The binder, a nanobody, covers a mixed surface on an Actinomyces glyoxalase/fosfomycin resistance/dioxygenase domain-containing protein: a helix ending in tryptophan, the loop that follows it, strands bearing tyrosines, and an acidic loop. All structures and outcomes here are computed predictions, not laboratory measurements.

Target sequence: MKADLSAYITFEGRAREALEHYQTALGGKVLIETFRKWGIPTAPGHEDDVVYGVLRTDDGFVLRVKDRASDEEPVEQGTAWALCLNGEEAERLTACWNALTEGATIIEPLQEMPWGDLNGALIDAFGIRWSVNIGSSE

Starting binder: QWQLVESGGGLVQAGGSLRLSCTASGFTFSRYIMGWYRQTAGNEREWVAFINRLNATNYADSVKGRFTISRDNAKNTVYLQMNSLKPEDTAVYYCATVALGAPPSRSWGQGTPVTVSS

Predicted starting complex, target first:
């Protein structure tokens, strides 16, 4: 496999829900592996949490996720990074934005900027920061 | 180079007990989830027991209540205490480690054979 680069996001028991949410928003195919399949110990009720998950979007982007194993450090998402979704397909990217807003905190609404782009920012239902920019085709 | 070396296998009568040991070298043992797989002739290896870095354990249903996994981080060793052995437990037992990467991966040693006679 050629090298690739993607986000690899750790959740606290919600990785499956998050990945399915991103699949709805971005399209694509999901693969999920569980702690149960691998025999890895978990807290009771967490056996079907995600040891490894991947979304390959229709545009060929890759998002990787997992749930924290019970012997790993607690998750802290922080403020230093965001996923950036950028392009010129206004209808499609607006639909992605609208899907991402379900359960989100809107930081800046998706709106026209002085230079003609649409731009917005949110923290999604799982605490992940997103920036979306839709270029004014020229 | 890291190594996993199993010992303690052998022949035992049904109802008997064995204690398998696995000594790790070449890496920091306490950082890894450790476990045991087994393989019967003509079948794929299957996991049997795992112990994580905080000593939480998980067992395959077929061995639950009869097998006990433990680890000694000071000795870089993981153990499998096998009690109430059955002929169905006859297999080559492999010490294993799991790395929780993307994707997760497994490594294991050469194996130690266990034969349970009826």

At the start, the binder's CDR3 lies against target Y8, W38, V51 and Y52. Its CDR2 spans target G39, P41 and S70 to E72, while framework W47 also rests on G39.

The first mutant combines L54I, L100I, G101R and R106F. Binder L54 rests on target D71, L100 grazes Y8 and its surroundings, the G101 backbone hydrogen-bonds to Y8, and R106 leans on W38. Predicted binding is sharply reduced. No reliable complex emerges, so the cause is uncertain, though arginine may not fit where glycine approaches the target.

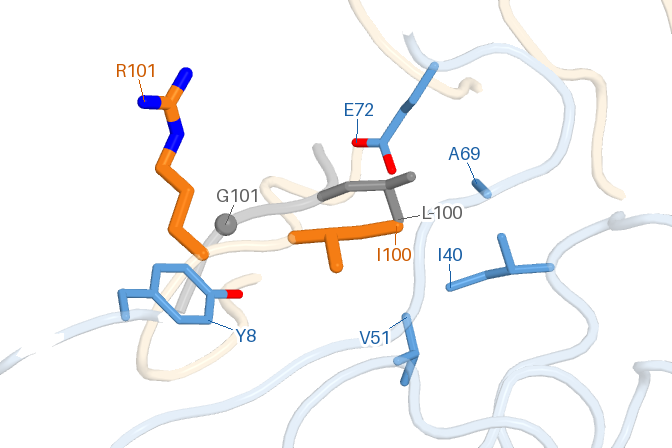
L100I and G101R near target Y8, I40 and E72, with old side chains gray, new ones orange and target residues blue. The close-ups each come from a single predicted structure, whose polar contacts are dashed; some don't hold up in repeat predictions, and the text doesn't count them.

L100D alone puts an acid in place of the leucine that skims target Y8, I40, V51, A69 and E72. It is predicted to bind worse than the start. The aspartate meets target Y8 and forms a salt bridge with K66, but sits near E72, and binder N52 loses its hydrogen bond to target S70. Repulsion and the cost of burying a charge may outweigh the bridge.

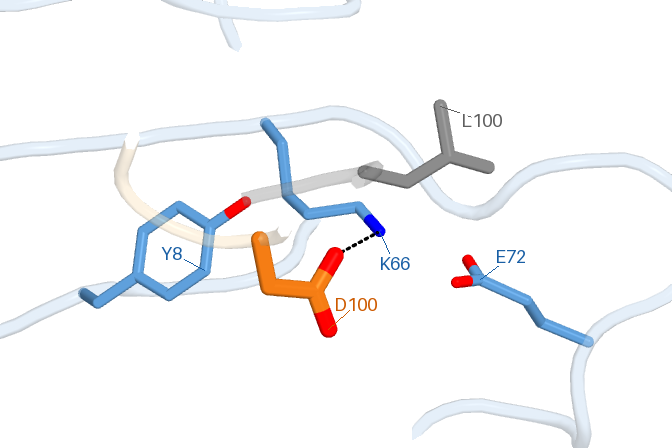
L100D with target Y8, K66 and E72, the old binder overlaid on the new pose.

P103I replaces a CDR3 proline that lies against target Y52. Predicted affinity rises, making this the best design so far. Isoleucine only brushes target Y52 and R64, but the binder's A102 backbone gains a hydrogen bond to Y8, and binder W47 reaches target W38. Removing proline's constraint may let the loop settle better.

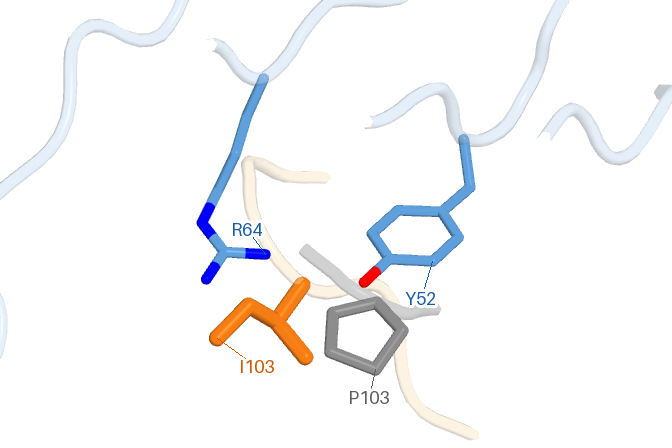
P103I beside target Y52 and R64.

F50L, N52T, T57S and A102V come together. Binder F50 covers target G39 and P41, N52 touches P41, S70 and D71, T57 grazes P41, and A102 bonds to Y8. The calculation strongly disfavors this mutant. T52 keeps only P41, and binder R53 loses its backbone bond to target D71, suggesting a loosened hold on the acidic loop.

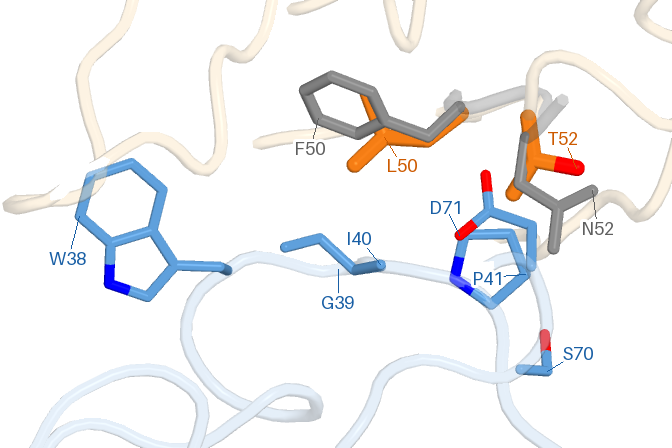
F50L and N52T near target G39, P41, S70 and D71.

L54K, T57I and V98I change residues that respectively touch target D71, skim P41 and rest on W38. Predicted binding is improved, and all three are carried forward. I98 now spans target W38 and I40, binder I33 also meets I40, and K54 stays against D71. Fuller hydrophobic packing and a positive charge by the acidic loop could both contribute.

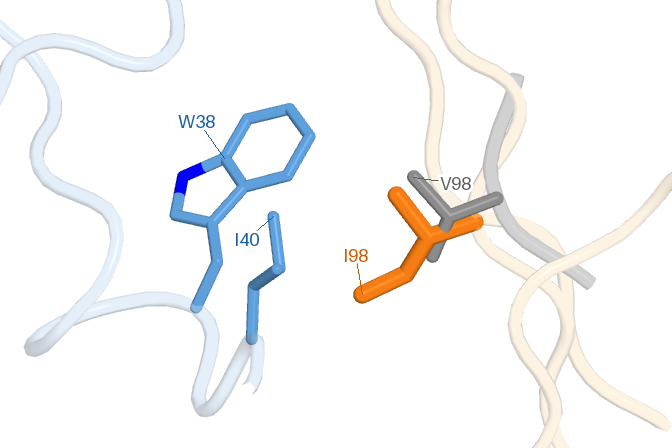
V98I beside target W38 and I40.

The next mutant carries N58R, I98V and I103M. Binder N58 hydrogen-bonds to the target's G39 backbone and touches P41, I98 spans W38 and I40, and I103 now rests on Y52. Predicted affinity falls steeply. R58 gives up the hydrogen bond and approaches the like-charged target R36, while V98 loses I40. Either could hurt, despite M103 adding contact with target R64.

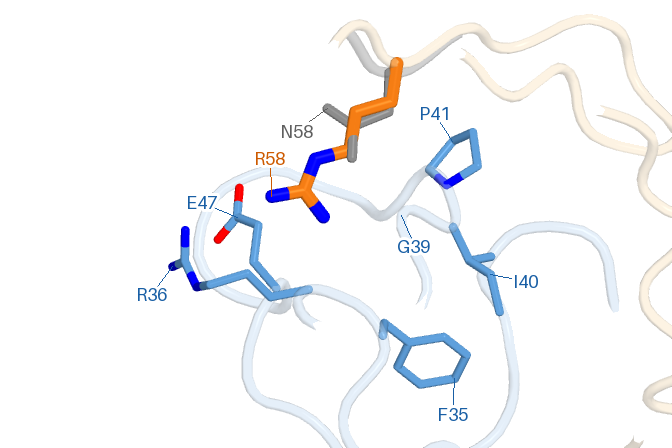
N58R among target R36, G39 and P41.

I103P restores proline where isoleucine touches target Y52. This is predicted to bind worse than the best design so far. Proline still meets Y52, but the backbone bond to target Y8 shifts from binder A102 to G101, and binder R53 loses its salt bridge to target E72. Loop shape again seems to matter.

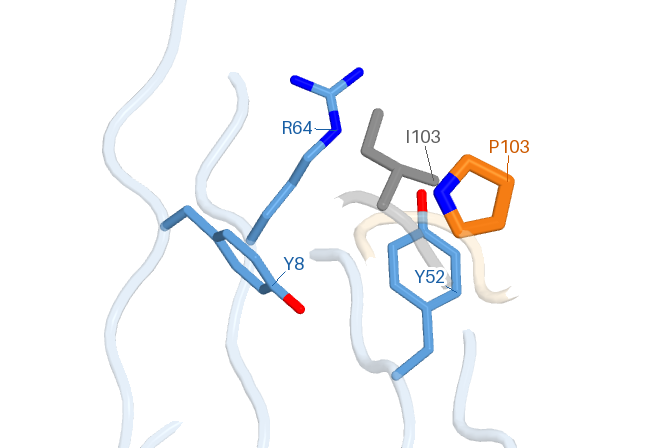
I103P with target Y8, Y52 and R64.

I33L, I57A and A102G alter a CDR1 contact with target I40, a glancing contact with P41, and the residue whose backbone bonds to Y8. Predicted binding is essentially unchanged, and the swaps are not kept. Those contacts all persist, which may explain the tolerance, and a new backbone bond from binder L100 to target K66 brings no evident gain.

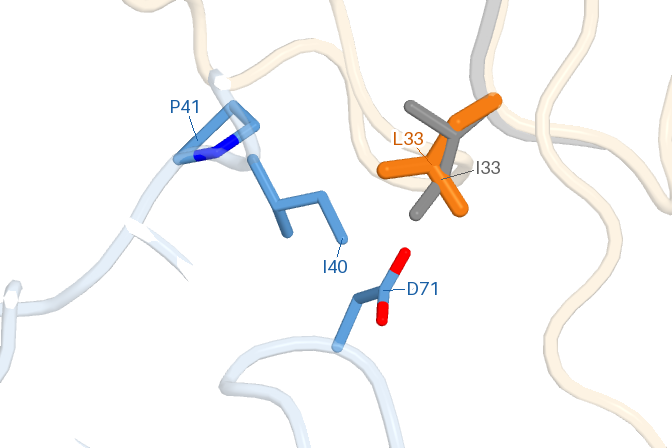
I33L near target I40, P41 and D71.

N55D is paired with the reversions I57T, I98V and I103P. Binder N55 has no stable partner, I57 brushes target P41, I98 touches W38 and I40, and I103 meets Y52. The combination is disfavored by the calculation. Packing on target I40 is lost and the Y8 bond moves back to binder G101, both plausible costs, while D55 stays unengaged.

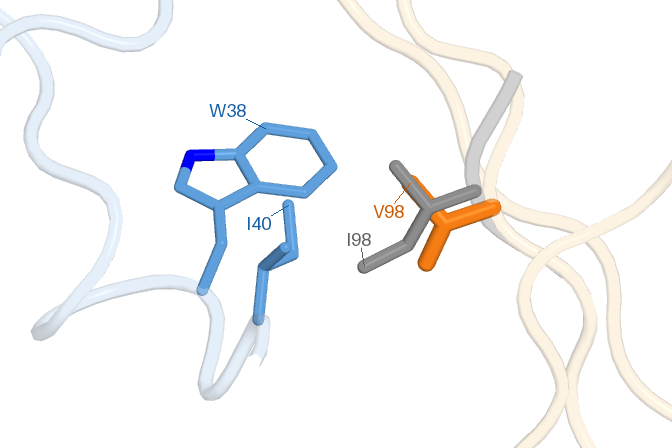
I98V beside target W38 and I40.

A102G alone removes the methyl group from a residue that bonds to target Y8 through its backbone. Predicted affinity holds about level, and alanine stays for now. Glycine makes the same bond, so the methyl appears dispensable.

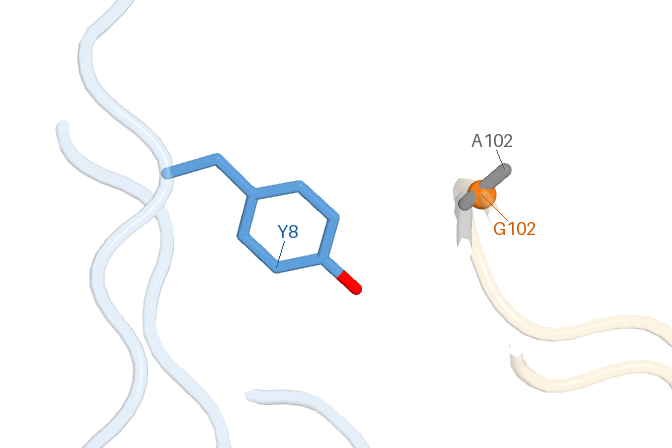
A102G next to target Y8.

K54H exchanges the lysine lying against target D71. The mutant is predicted to bind far worse. Histidine still touches D71, but binder N52 loses target P41 and D71, and binder R53 loses its backbone bond to D71. A mostly neutral, rigid ring may disturb CDR2 in a way that neither lysine nor the original leucine does.

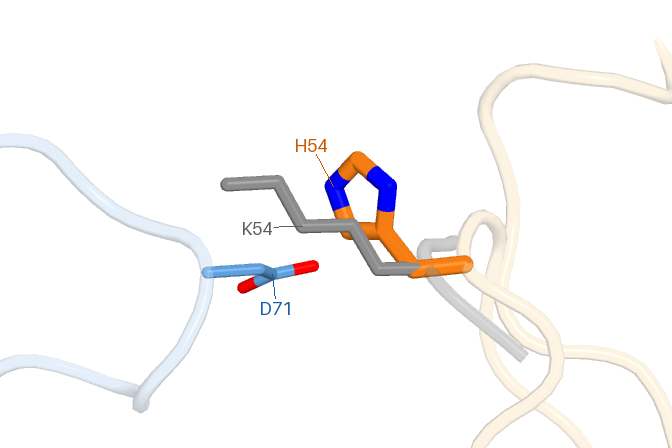
K54H next to target D71.

F50R, K54N, N58Q and P104K span both main binding loops. Binder F50 touches target G39, K54 touches D71, N58 bonds to the G39 backbone, and P104 nestles among W38, V51 and Y52. Predicted binding is greatly reduced. The binder cannot be placed with confidence, so no swap can be singled out, although lysine seems ill suited to the hydrophobic site of P104.

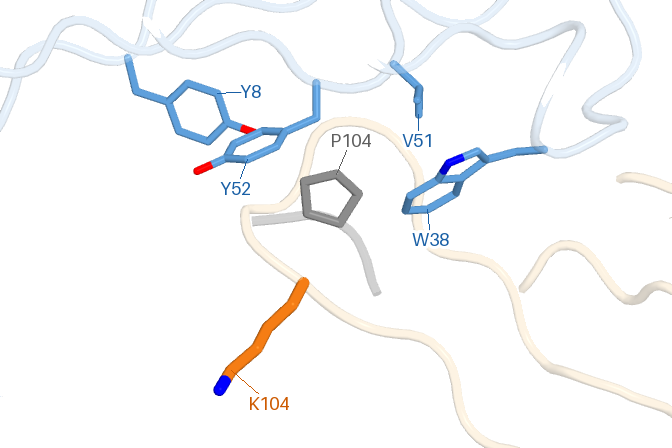
P104K among target W38, V51 and Y52, the mutant overlaid on the earlier pose.

Another mutant joins N52D, I57A, A102G and I103L. Binder N52 lies on target P41 and D71, I57 skims P41, A102 bonds to Y8, and I103 touches target Y52. The calculation favors it, and it becomes the best design so far. L103 reaches both target tyrosines, Y8 and Y52, and the binder's L100 backbone bonds to target K66. D52 keeps the old contacts despite the like charge of D71. The wider aromatic contact may help, but the leucine's effect is not isolated.

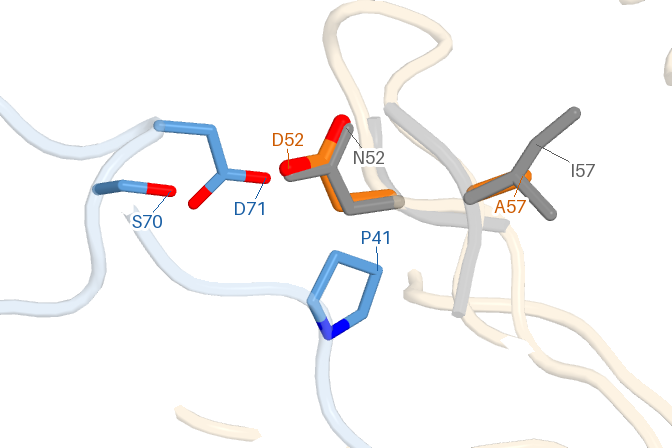
N52D and I57A near target P41, S70 and D71.

D52Y, K54R, L103W and S105W all enlarge side chains. Binder D52 touches target P41 and D71, K54 bonds to the D71 backbone, L103 covers Y8 and Y52, and S105 grazes W38. Predicted affinity drops a long way. No dependable pose is found, perhaps because the added bulk crowds the interface.

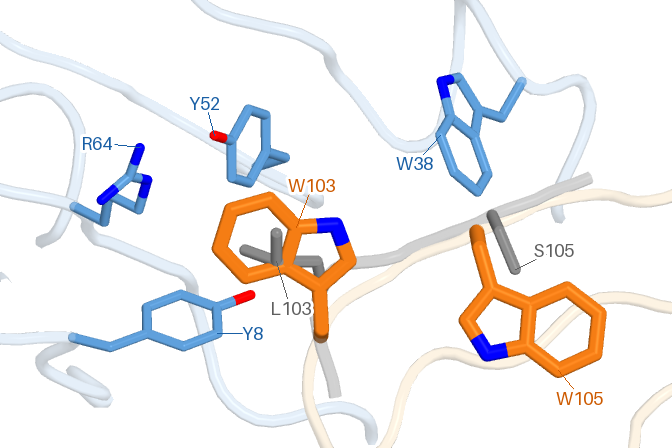
L103W and S105W with target Y8, W38 and Y52.

In the mutant with R31N, A57I, I98V and A99R, the outgoing R31 and A99 have no lasting target contact, A57 brushes target P41, and I98 spans W38 and I40. Predicted binding is reduced. N31 and R99 find no partner, while binder positions 98 and 33 both lose target I40. That loss accompanies each I98V mutant and is a likely contributor.

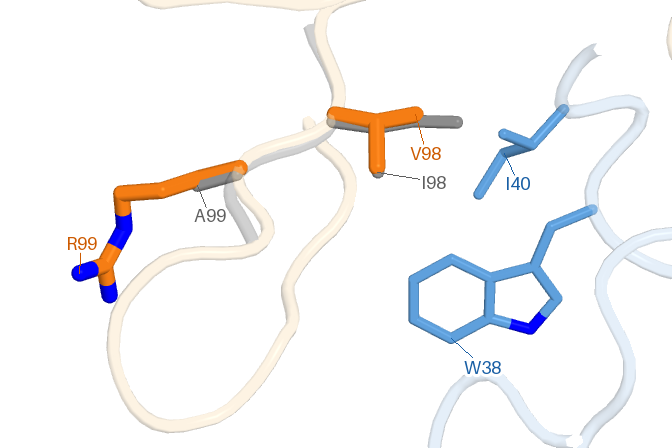
I98V and A99R near target W38 and I40.

F50M, N58P, G102Q and P104L replace, in order, a contact with target G39, a hydrogen bond to its backbone, the residue bonding to Y8, and the proline among W38, V51 and Y52. This set is heavily disfavored by the calculation. There is no trustworthy pose to read, but proline at 58 could not donate asparagine's hydrogen bond, and moving prolines may reshape both loops.

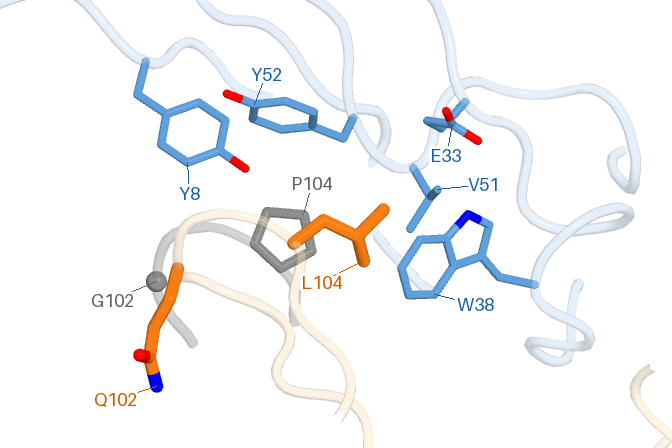
P104L and G102Q among target Y8, W38, V51 and Y52.

I33D, A56V and A57L change the residue resting on target I40 and two that skim P41. The result is predicted to bind much worse. D33 and L57 make no steady contact, binder D52 leaves target P41 and D71, and framework Y37 and E44 meet target W38 and K37. The binder seems to shift, possibly because aspartate is a poor partner for I40.

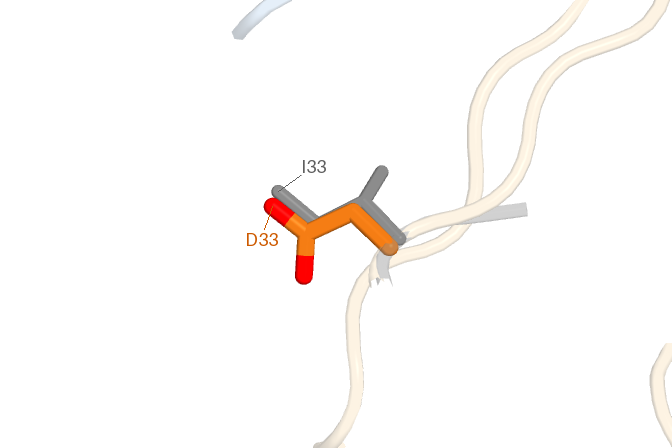
I33D with the old binder overlaid on the new pose and no target residue near enough to draw.

D52K, I98N and S105F affect the binder's contacts with target P41 and D71, with W38 and I40, and lightly with W38, respectively. Predicted affinity falls sharply. With no convincing complex, contacts cannot explain why, though a polar asparagine probably suits the W38 and I40 patch poorly.

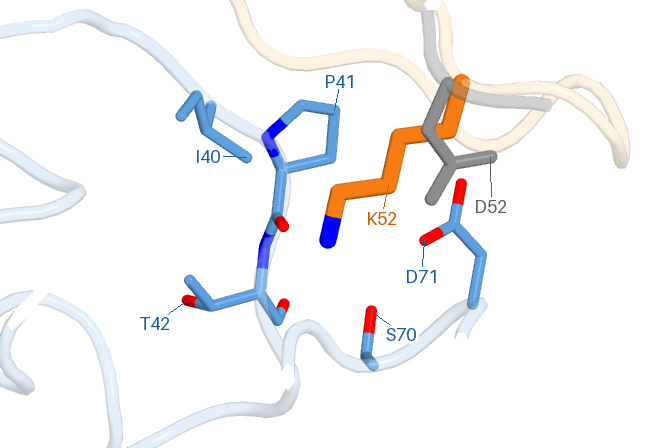
D52K near target P41, S70 and D71, the mutant overlaid on the earlier pose.

The best design overall carries N52D, L54K, T57A, V98I, A102G and P103L relative to the start. It is predicted to bind far better than the starting binder, with a confidently modelled interface.

Final binder: QWQLVESGGGLVQAGGSLRLSCTASGFTFSRYIMGWYRQTAGNEREWVAFIDRKNAANYADSVKGRFTISRDNAKNTVYLQMNSLKPEDTAVYYCATIALGGLPSRSWGQGTPVTVSS

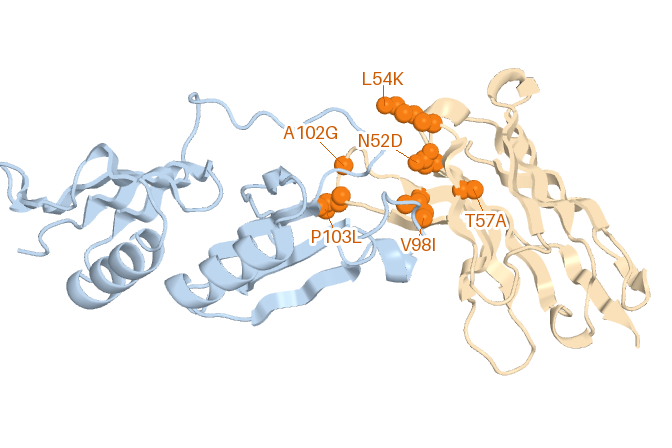
The final complex, with the target pale blue, the binder pale orange and side chains that differ from the start as orange spheres.

The predictions favor a binder that lays medium-sized hydrophobic side chains over the target's nonpolar surface: I33 on target I40, I98 across W38 and I40, and P104 among W38, V51 and Y52. Binder W47 and R106 also flank target W38, and F50 covers G39. At binder 103, isoleucine is favored over proline, and the best design uses leucine to reach target Y8 and Y52. Binder 100 and 102 bond through their backbones to target K66 and Y8, with alanine or glycine equally acceptable at 102.

On the polar side, the favored designs keep binder N58 bonded to the target's G39 backbone, R53 paired with D71 and E72, lysine at 54, and a compact asparagine or aspartate at 52. Single swaps argue against histidine at binder 54, aspartate at 100 and proline at 103. Combined swaps, which are weaker evidence, also caution against charge at 33, bulk at 52, a smaller or polar residue at 98, and replacing F50, N58 or P104.